Scientist: The target is an SCP2 domain-containing protein from Actinomycetota, possibly just one domain of it: MSPGSGSESVAEPSGITALIDGLVRQNLRRDPTRRLLRADVVTIEAVDADVSVSILPSDGGIAVVDGRDPGARVVVSASSTKLLELAGAPLRFGLPDVFSRAGRAVIGDLLARRIRVRGLVRHLGTVRRLTVLLSAR

The starting design is a 76-residue minibinder: HRREREQALQALQRQVRSIQRIGQAIQRDLQDARDASGSSDADRERYRRKLRAFDIFSRLARERFPEIAREIRRLL

Backbone model:
């Protein structure tokens, strides 16, 4: 009956959700144009912490929730450090700027599969909007 | 009433521990990169990128922890 809930709670605390929610709130406050379109449902997997976060458009803005969303068009998988490196990367047209060392490092991480993005080609618009939404820059 | 307050408090405390674990993982990765940074220009650049990542984490945590602390105090 509900013993599965108790077992799963050991790996559930969602600090990454809290941090992403904070980042989204900061970014929307300073730049309200950073937003998602209605079909932009994304999941971020922090593989070192074995947790997932989903980011969804909503009527009140953007919802950041624990867990995977089976409808996510884009799934980003990386370690927590790589996710933060991505957030710090310079952008050009909403994508890592190949004219910078940090931007080229992200491209290298994608090629080496240290950062994995399901749906990168098929949903590039969603990827661009997500990258801009979550950029610390 | 008292059970609900205790559950909310426990959830906030779990969230703090989760953020702290993320910070510890990032700091470990940063230290490894620092130890390797004397080897080559590429290693020094990798260290600088990880340092920026830690700075981003630190700014986010510095804003989030006071919010959590205020909520904990409200529930006590």
């Amino acid at each position: 009956m509900s013993p599965g809930s108790g077992s799963e709670s050991v790996a559930e605390p969602s600090g990454i959700t809290a941090l992403i929610d904070g980042l989204v709130r900061q970014n929307l406050r300073r730049d309200p144009t950073r937003r998602l379109l209605r079909a932009d449902v994304v999941t971020i997997e922090a593989v070192d912490a074995d947790v997932s976060v989903s980011i969804l458009p909503s009527d009140g803005g953007i919802a950041v929730v624990d867990g995977r969303d089976p409808g996510a068009r884009v799934v980003v998988s990386a370690s927590s450090t790589k996710l933060l490196e991505l957030a710090g990367a310079p952008l050009r047209f909403g994508l890592p700027d190949v004219f910078s060392r940090a931007g080229r490092a992200v491209i290298g991480d994608l090629l080496a599969r240290r950062i994995r993005v399901r749906g990168l080609v098929r949903h590039l618009g969603t990827v661009r909007r997500l990258t801009v939404l979550l950029s610390a820059r | 009433h008292r059970r609900e307050r205790e559950q909310a408090l426990q959830a906030l405390q779990r969230q703090v521990r989760s953020i702290q674990r993320i910070g510890q993982a990032i700091q470990r990765d940063l230290q490894d990169a620092r130890d390797a940074s004397g080897s080559s220009d590429a290693d020094r650049e990798r260290y600088r990128r990880k340092l920026r990542a830690f700075d981003i984490f630190s700014r986010l945590a510095r804003e989030r922890f006071p919010e959590i602390a205020r909520e904990i105090r409200r529930l006590l």

Where does it sit?

Colleague: Its two helices lie against a largely helical surface. Binder I19, I22, I26, A53, I56, F57 and L60 cover a nonpolar patch that includes target G15, I16, L19, L23 and L84. Around it are the target's charged D21, R25, K82, E85 and R101. All structures and effects here come from prediction and may not reflect real binding.

Scientist: Call the best design so far the template, with each variant made from it. Do the binder replacements R3E and E45D improve complementarity?

Colleague: No, predicted binding is about unchanged. Position 3, in helix 1, has no steady target contact either way. In helix 2, the shorter D45 still lies against target R101 and adds a salt bridge to it, but the pair brings no net benefit, so the template stays.

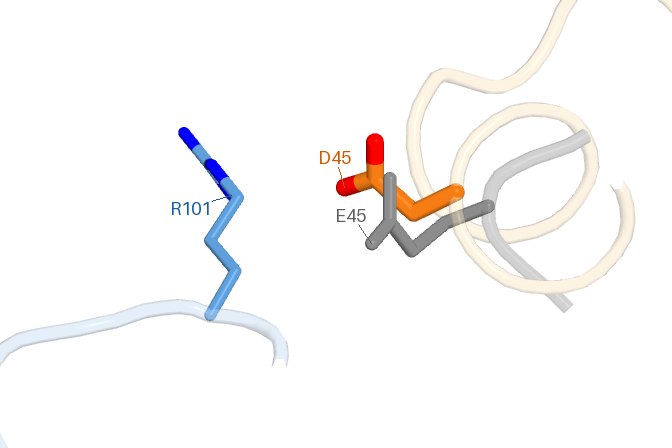
Binder E45D beside target R101, with the old side chain gray, the new one orange and target residues blue. Each close-up shows one of several predicted models, with close polar atoms joined by dashes; the text goes by what most predictions agree on, which may be fewer bonds.

Scientist: Would the binder bind better or worse after Q15D?

Colleague: Worse, the prediction says. Binder Q15, in helix 1, rests on target A18, whereas aspartate only grazes target P13, S14 and G15. The salt bridge from binder E67 to target R25 also goes. A short, charged side chain probably suits this small nonpolar spot less well.

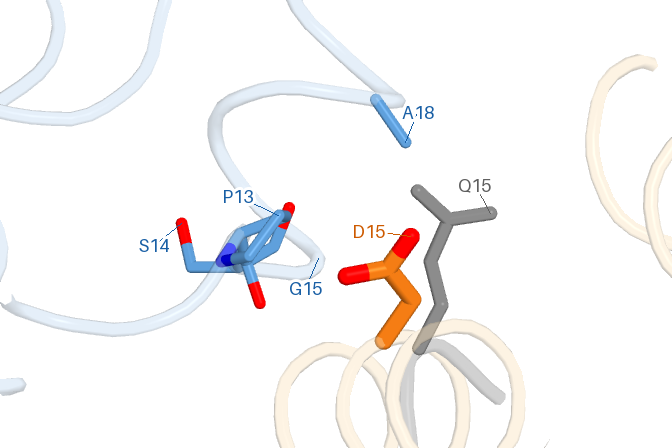
Binder Q15D with target P13, S14, G15 and A18.

Scientist: Is it true that R49D would leave binding unaffected?

Colleague: No, binding is expected to drop. Binder R49 reaches from helix 2 to target A102 and A105. Aspartate gives up those contacts and, although it pairs with target R101, puts a negative charge beside target E85. Repulsion and lost reach may both contribute.

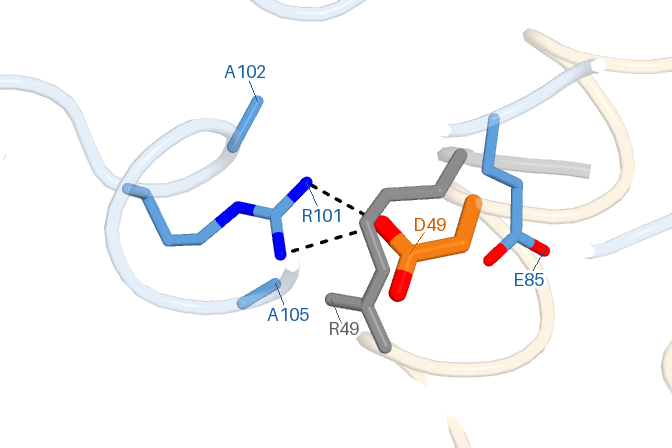
Binder R49D with target E85, R101, A102 and A105.

Scientist: Is the variant with R52E and F57M a gain, a loss or neutral?

Colleague: A large predicted loss. In helix 2, binder R52 only brushes target A102, and glutamate makes no steady contact. Binder F57 sits against target L19, while methionine just skims target L19 and L84. I suspect the missing ring leaves the core loosely filled, though neither replacement appears alone.

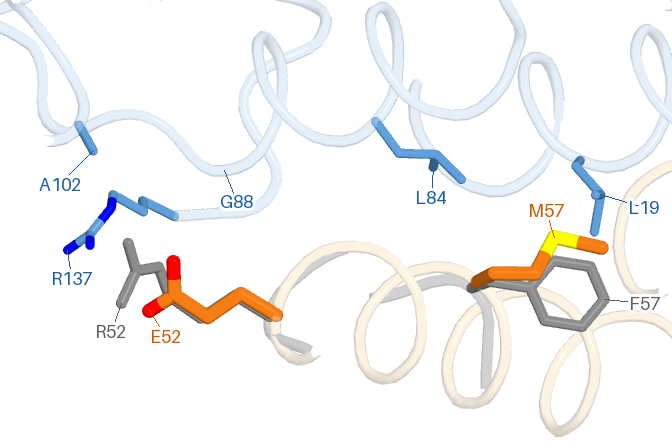
Binder R52E and F57M with target L19, L84, G88, A102 and R137.

Scientist: Quick question: does R49Y make the binder bind better?

Colleague: No, it is predicted to bind far worse. The variant has no reliable placement on the target, so there are no new contacts to read. With aspartate also unfavorable, I infer that binder position 49 prefers a flexible, positive side chain near target E85.

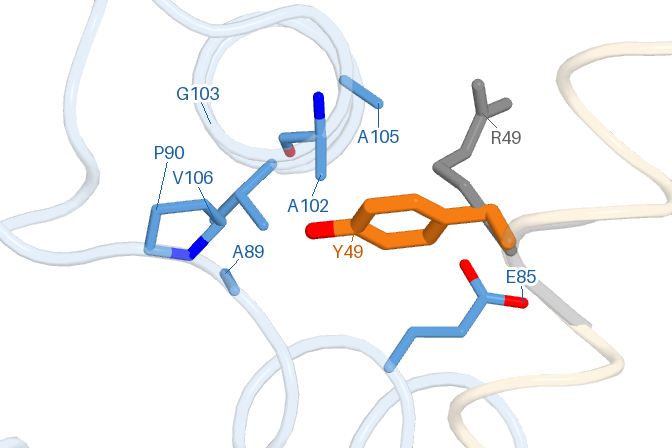
Binder R49Y, laid onto the template's pose, with target E85, A89, P90, A102, G103, A105 and V106.

Scientist: Do E45Y and I56W improve the fit?

Colleague: No, modelled binding worsens sharply, and the arrangement of the complex becomes uncertain. In the template, binder E45 meets target R101, and binder I56, further along helix 2, nestles against target L84 and A136. Tryptophan may be too bulky there, but tyrosine also removes a favorable charge, so either could be responsible.

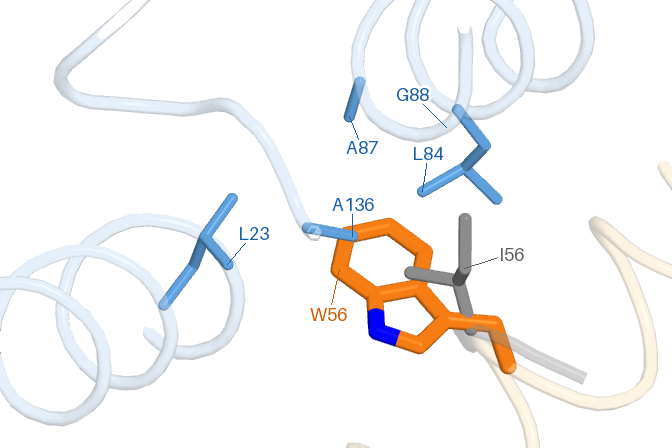
Binder I56W with target L23, L84, A87, G88 and A136.

Scientist: Better or worse after D29H and E67A?

Colleague: Much worse, by prediction. Binder D29, in helix 1, lies against target T81 and near the like-charged E85, while binder E67, in helix 2, pairs with target R25. The replacements remove both acids. With no dependable structure for the variant, the contacts don't explain the size of the drop.

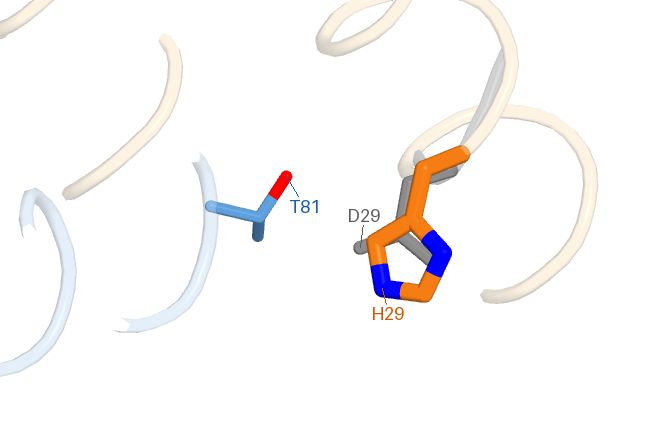
Binder D29H, laid onto the template's pose, beside target T81.

Scientist: Would I56A with F57Q leave binding as it is?

Colleague: No, predicted binding falls steeply, and the binder finds no convincing position. These neighbors normally cover target L84, A136 and L19. Alanine shrinks one and glutamine makes the other polar, which together probably strip too much nonpolar surface from the core.

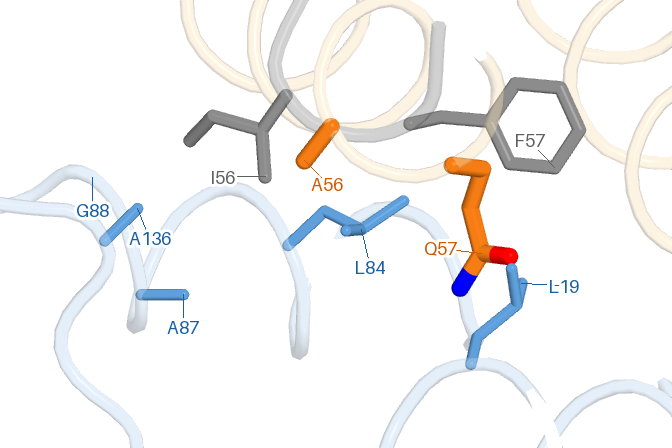
Binder I56A and F57Q, laid onto the template's pose, with target L19, L84, A87, G88 and A136.

Scientist: How would you label R14A with Q15D: gain, loss or neutral?

Colleague: A heavy computed loss, with no trustworthy pose. Q15D alone already gives up the contact with target A18 and fares worse. Binder R14 has no steady target contact in this template, so the contacts don't explain the further decline.

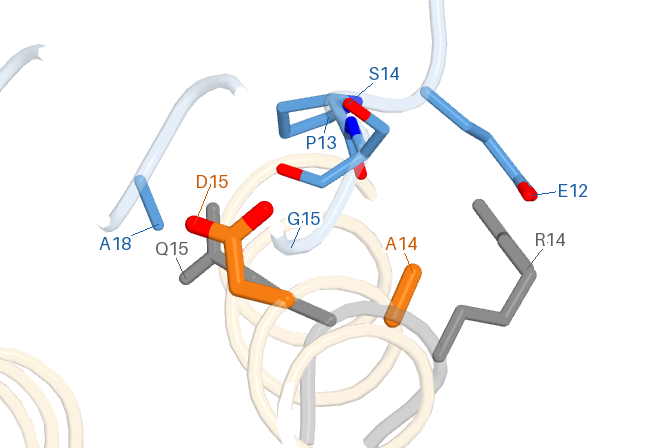
Binder R14A and Q15D with target E12, P13, S14, G15 and A18.

Scientist: Does A25L make it bind better?

Colleague: Yes, predicted binding goes up. Binder A25, in helix 1, has no steady contact, but leucine reaches the target loop at D48 and A49. Elsewhere, binder R49 gains a salt bridge with target E85 and binder K50 settles against target T81, though binder I22 leaves target L19. The larger nonpolar side chain probably helps by extending the interface. This variant becomes the template.

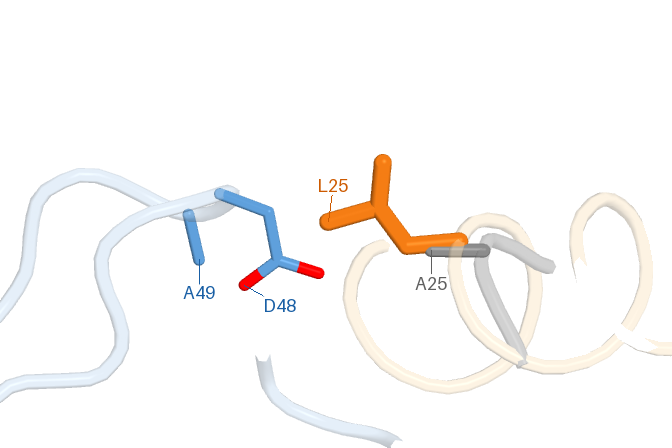
Binder A25L with target D48 and A49.

Scientist: Is complementarity improved by A61G and R64Y?

Colleague: No, binding is expected to weaken. Both are in helix 2, where position 61 only grazes target L19 either way. Tyrosine keeps binder R64's contact with target A18, but loses its hydrogen bond to that backbone and its salt bridge with target D21. Those losses could explain it, though glycine may also loosen the helix.

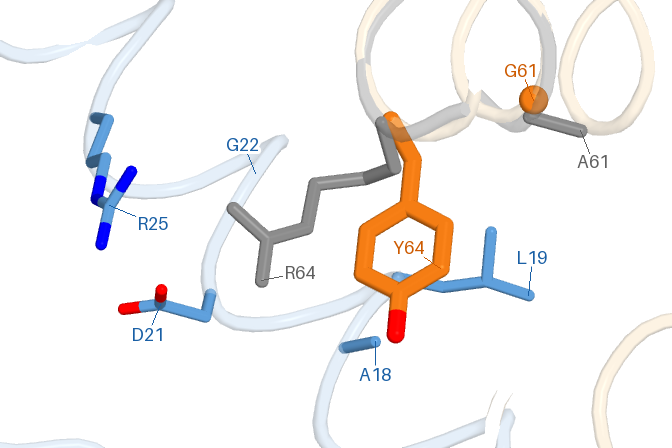
Binder A61G and R64Y with target A18, L19, D21, G22 and R25.

Scientist: Would binding be better or worse with I56L and E67M?

Colleague: Better, according to the prediction. Binder L56 meets the same target L84 and A136 as isoleucine did, while binder M67 trades the salt bridge with target R25 for a glancing touch. The contacts don't explain the gain. Leucine may fit more comfortably, and both new residues favor helices, but neither can take the credit alone. Both enter the template.

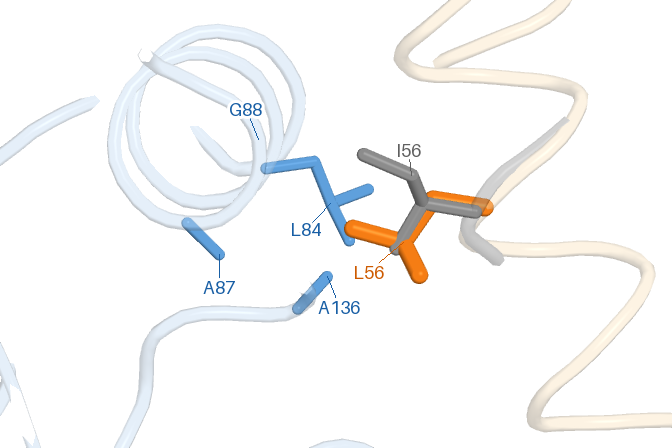
Binder I56L with target L84, A87, G88 and A136.

Scientist: Is it true that I26Q and A53I would make no difference?

Colleague: No, modelled binding drops a long way, leaving no credible placement. Binder I26 and A53 close on target L84 from opposite helices, with I26 also touching target S80. Glutamine brings polarity to that nonpolar junction, and isoleucine may crowd the space alanine occupies. Either could do harm.

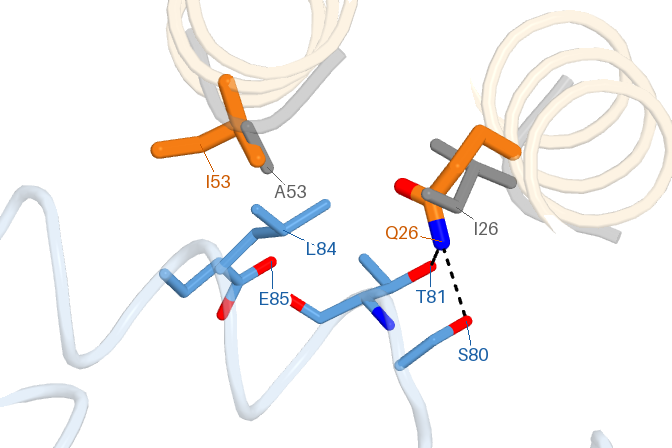
Binder I26Q and A53I with target S80, T81, L84 and E85.

Scientist: Gain, loss or neutral for R14A with I22V?

Colleague: Neutral, as predicted. In this template binder R14 forms a salt bridge with target E12, which alanine loses. Binder V22 keeps isoleucine's contact with target I16 but not with G15. The exposed salt bridge seems dispensable here, and a slightly smaller nonpolar residue tolerable. The template stays.

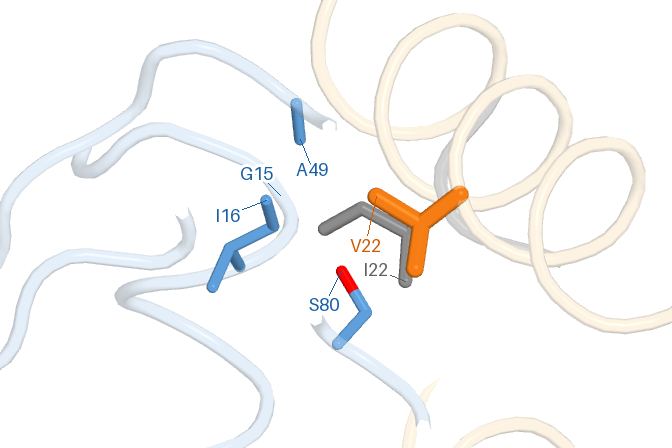
Binder I22V with target G15, I16, A49 and S80.

Scientist: Does Q15Y make the binder hold on better?

Colleague: No, it is expected to bind worse. Tyrosine keeps the contact with target A18, hydrogen bonds to its backbone and spreads onto target P13 and S14. However, binder R14 loses its salt bridge with target E12. That bridge looked dispensable a moment ago, so the contacts don't really explain the result. Touching more of the target is no guarantee of improvement.

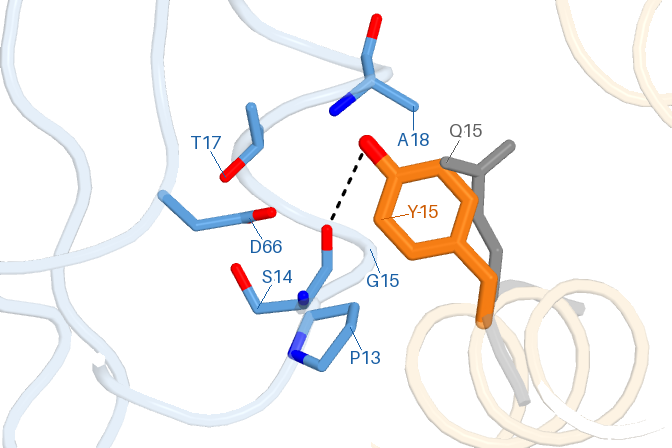
Binder Q15Y with target P13, S14, G15, T17, A18 and D66.

Scientist: Do L56Y and R74I give a more complementary interface?

Colleague: No, computed binding is far worse, and no clear pose emerges. Binder R74, near the end of helix 2, has no steady target contact, so suspicion falls on position 56, against target L84 and A136. Both variants with an aromatic ring there fare badly, suggesting limited room, although each carries a second replacement.

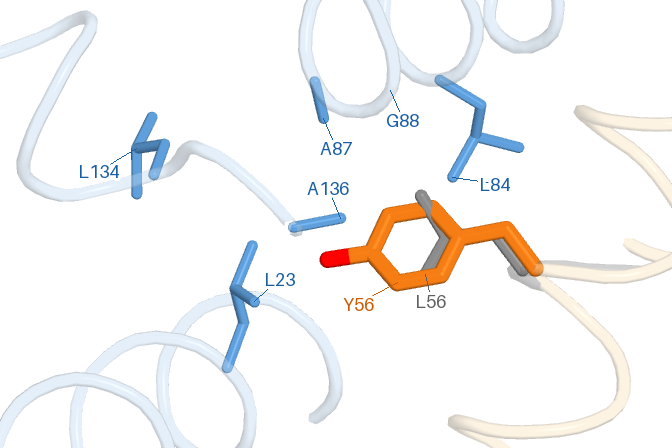
Binder L56Y with target L23, L84, A87, G88, L134 and A136.

Scientist: And after R14K with I26Q, better or worse?

Colleague: Far worse, in the prediction. Binder K14 keeps the salt bridge with target E12. Binder Q26 still touches target L84 and shifts from S80 to T81, forming a hydrogen bond there. Meanwhile, the salt bridges from binder R49 to target E85 and binder R64 to target D21 disappear. Both variants containing I26Q suffer, so I infer that a hydrogen bond is a poor substitute for isoleucine's nonpolar bulk.

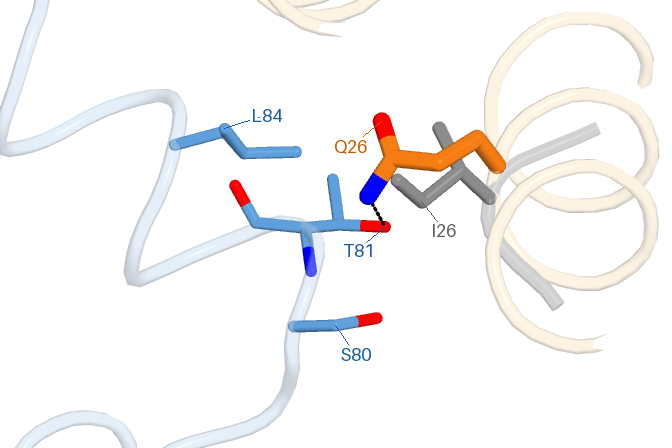
Binder I26Q with target S80, T81 and L84.

Scientist: Which design comes out best overall?

Colleague: The one carrying A25L, I56L and E67M. It has a confidently modelled interface and is predicted to bind far better than the start: HRREREQALQALQRQVRSIQRIGQLIQRDLQDARDASGSSDADRERYRRKLRAFDLFSRLARERFPMIAREIRRLL

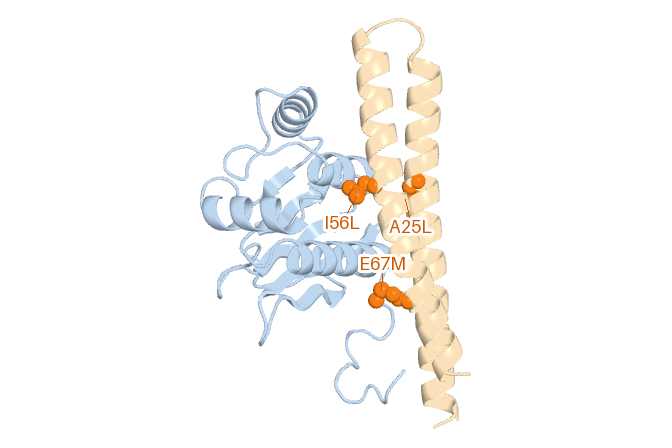
The whole final complex, with the target pale blue, the binder pale orange and side chains that differ from the start as orange spheres.

Scientist: So what does this target want from a binder?

Colleague: The predictions favor a closely fitted nonpolar core. Binder I26, A53 and L56 surround target L84, binder F57 and L60 cover target L19 and L23, and binder I19 and I22 lie over target G15 and I16. Leucine at binder position 25 extends the interface to target D48 and A49, the only improvement traceable to a single replacement.

At the rim, they favor binder R49 and K50 near target E85, binder R64 by target D21, an acid at binder position 45 facing target R101, and binder Q15 on target A18. The salt bridges to target E12 and R25 appear optional.

On the binder, they argue against aspartate or tyrosine at 15 and 49. Less certainly, since those replacements come in pairs, they also disfavor glutamine at 26, an aromatic ring or alanine at 56, and giving up F57 or R64.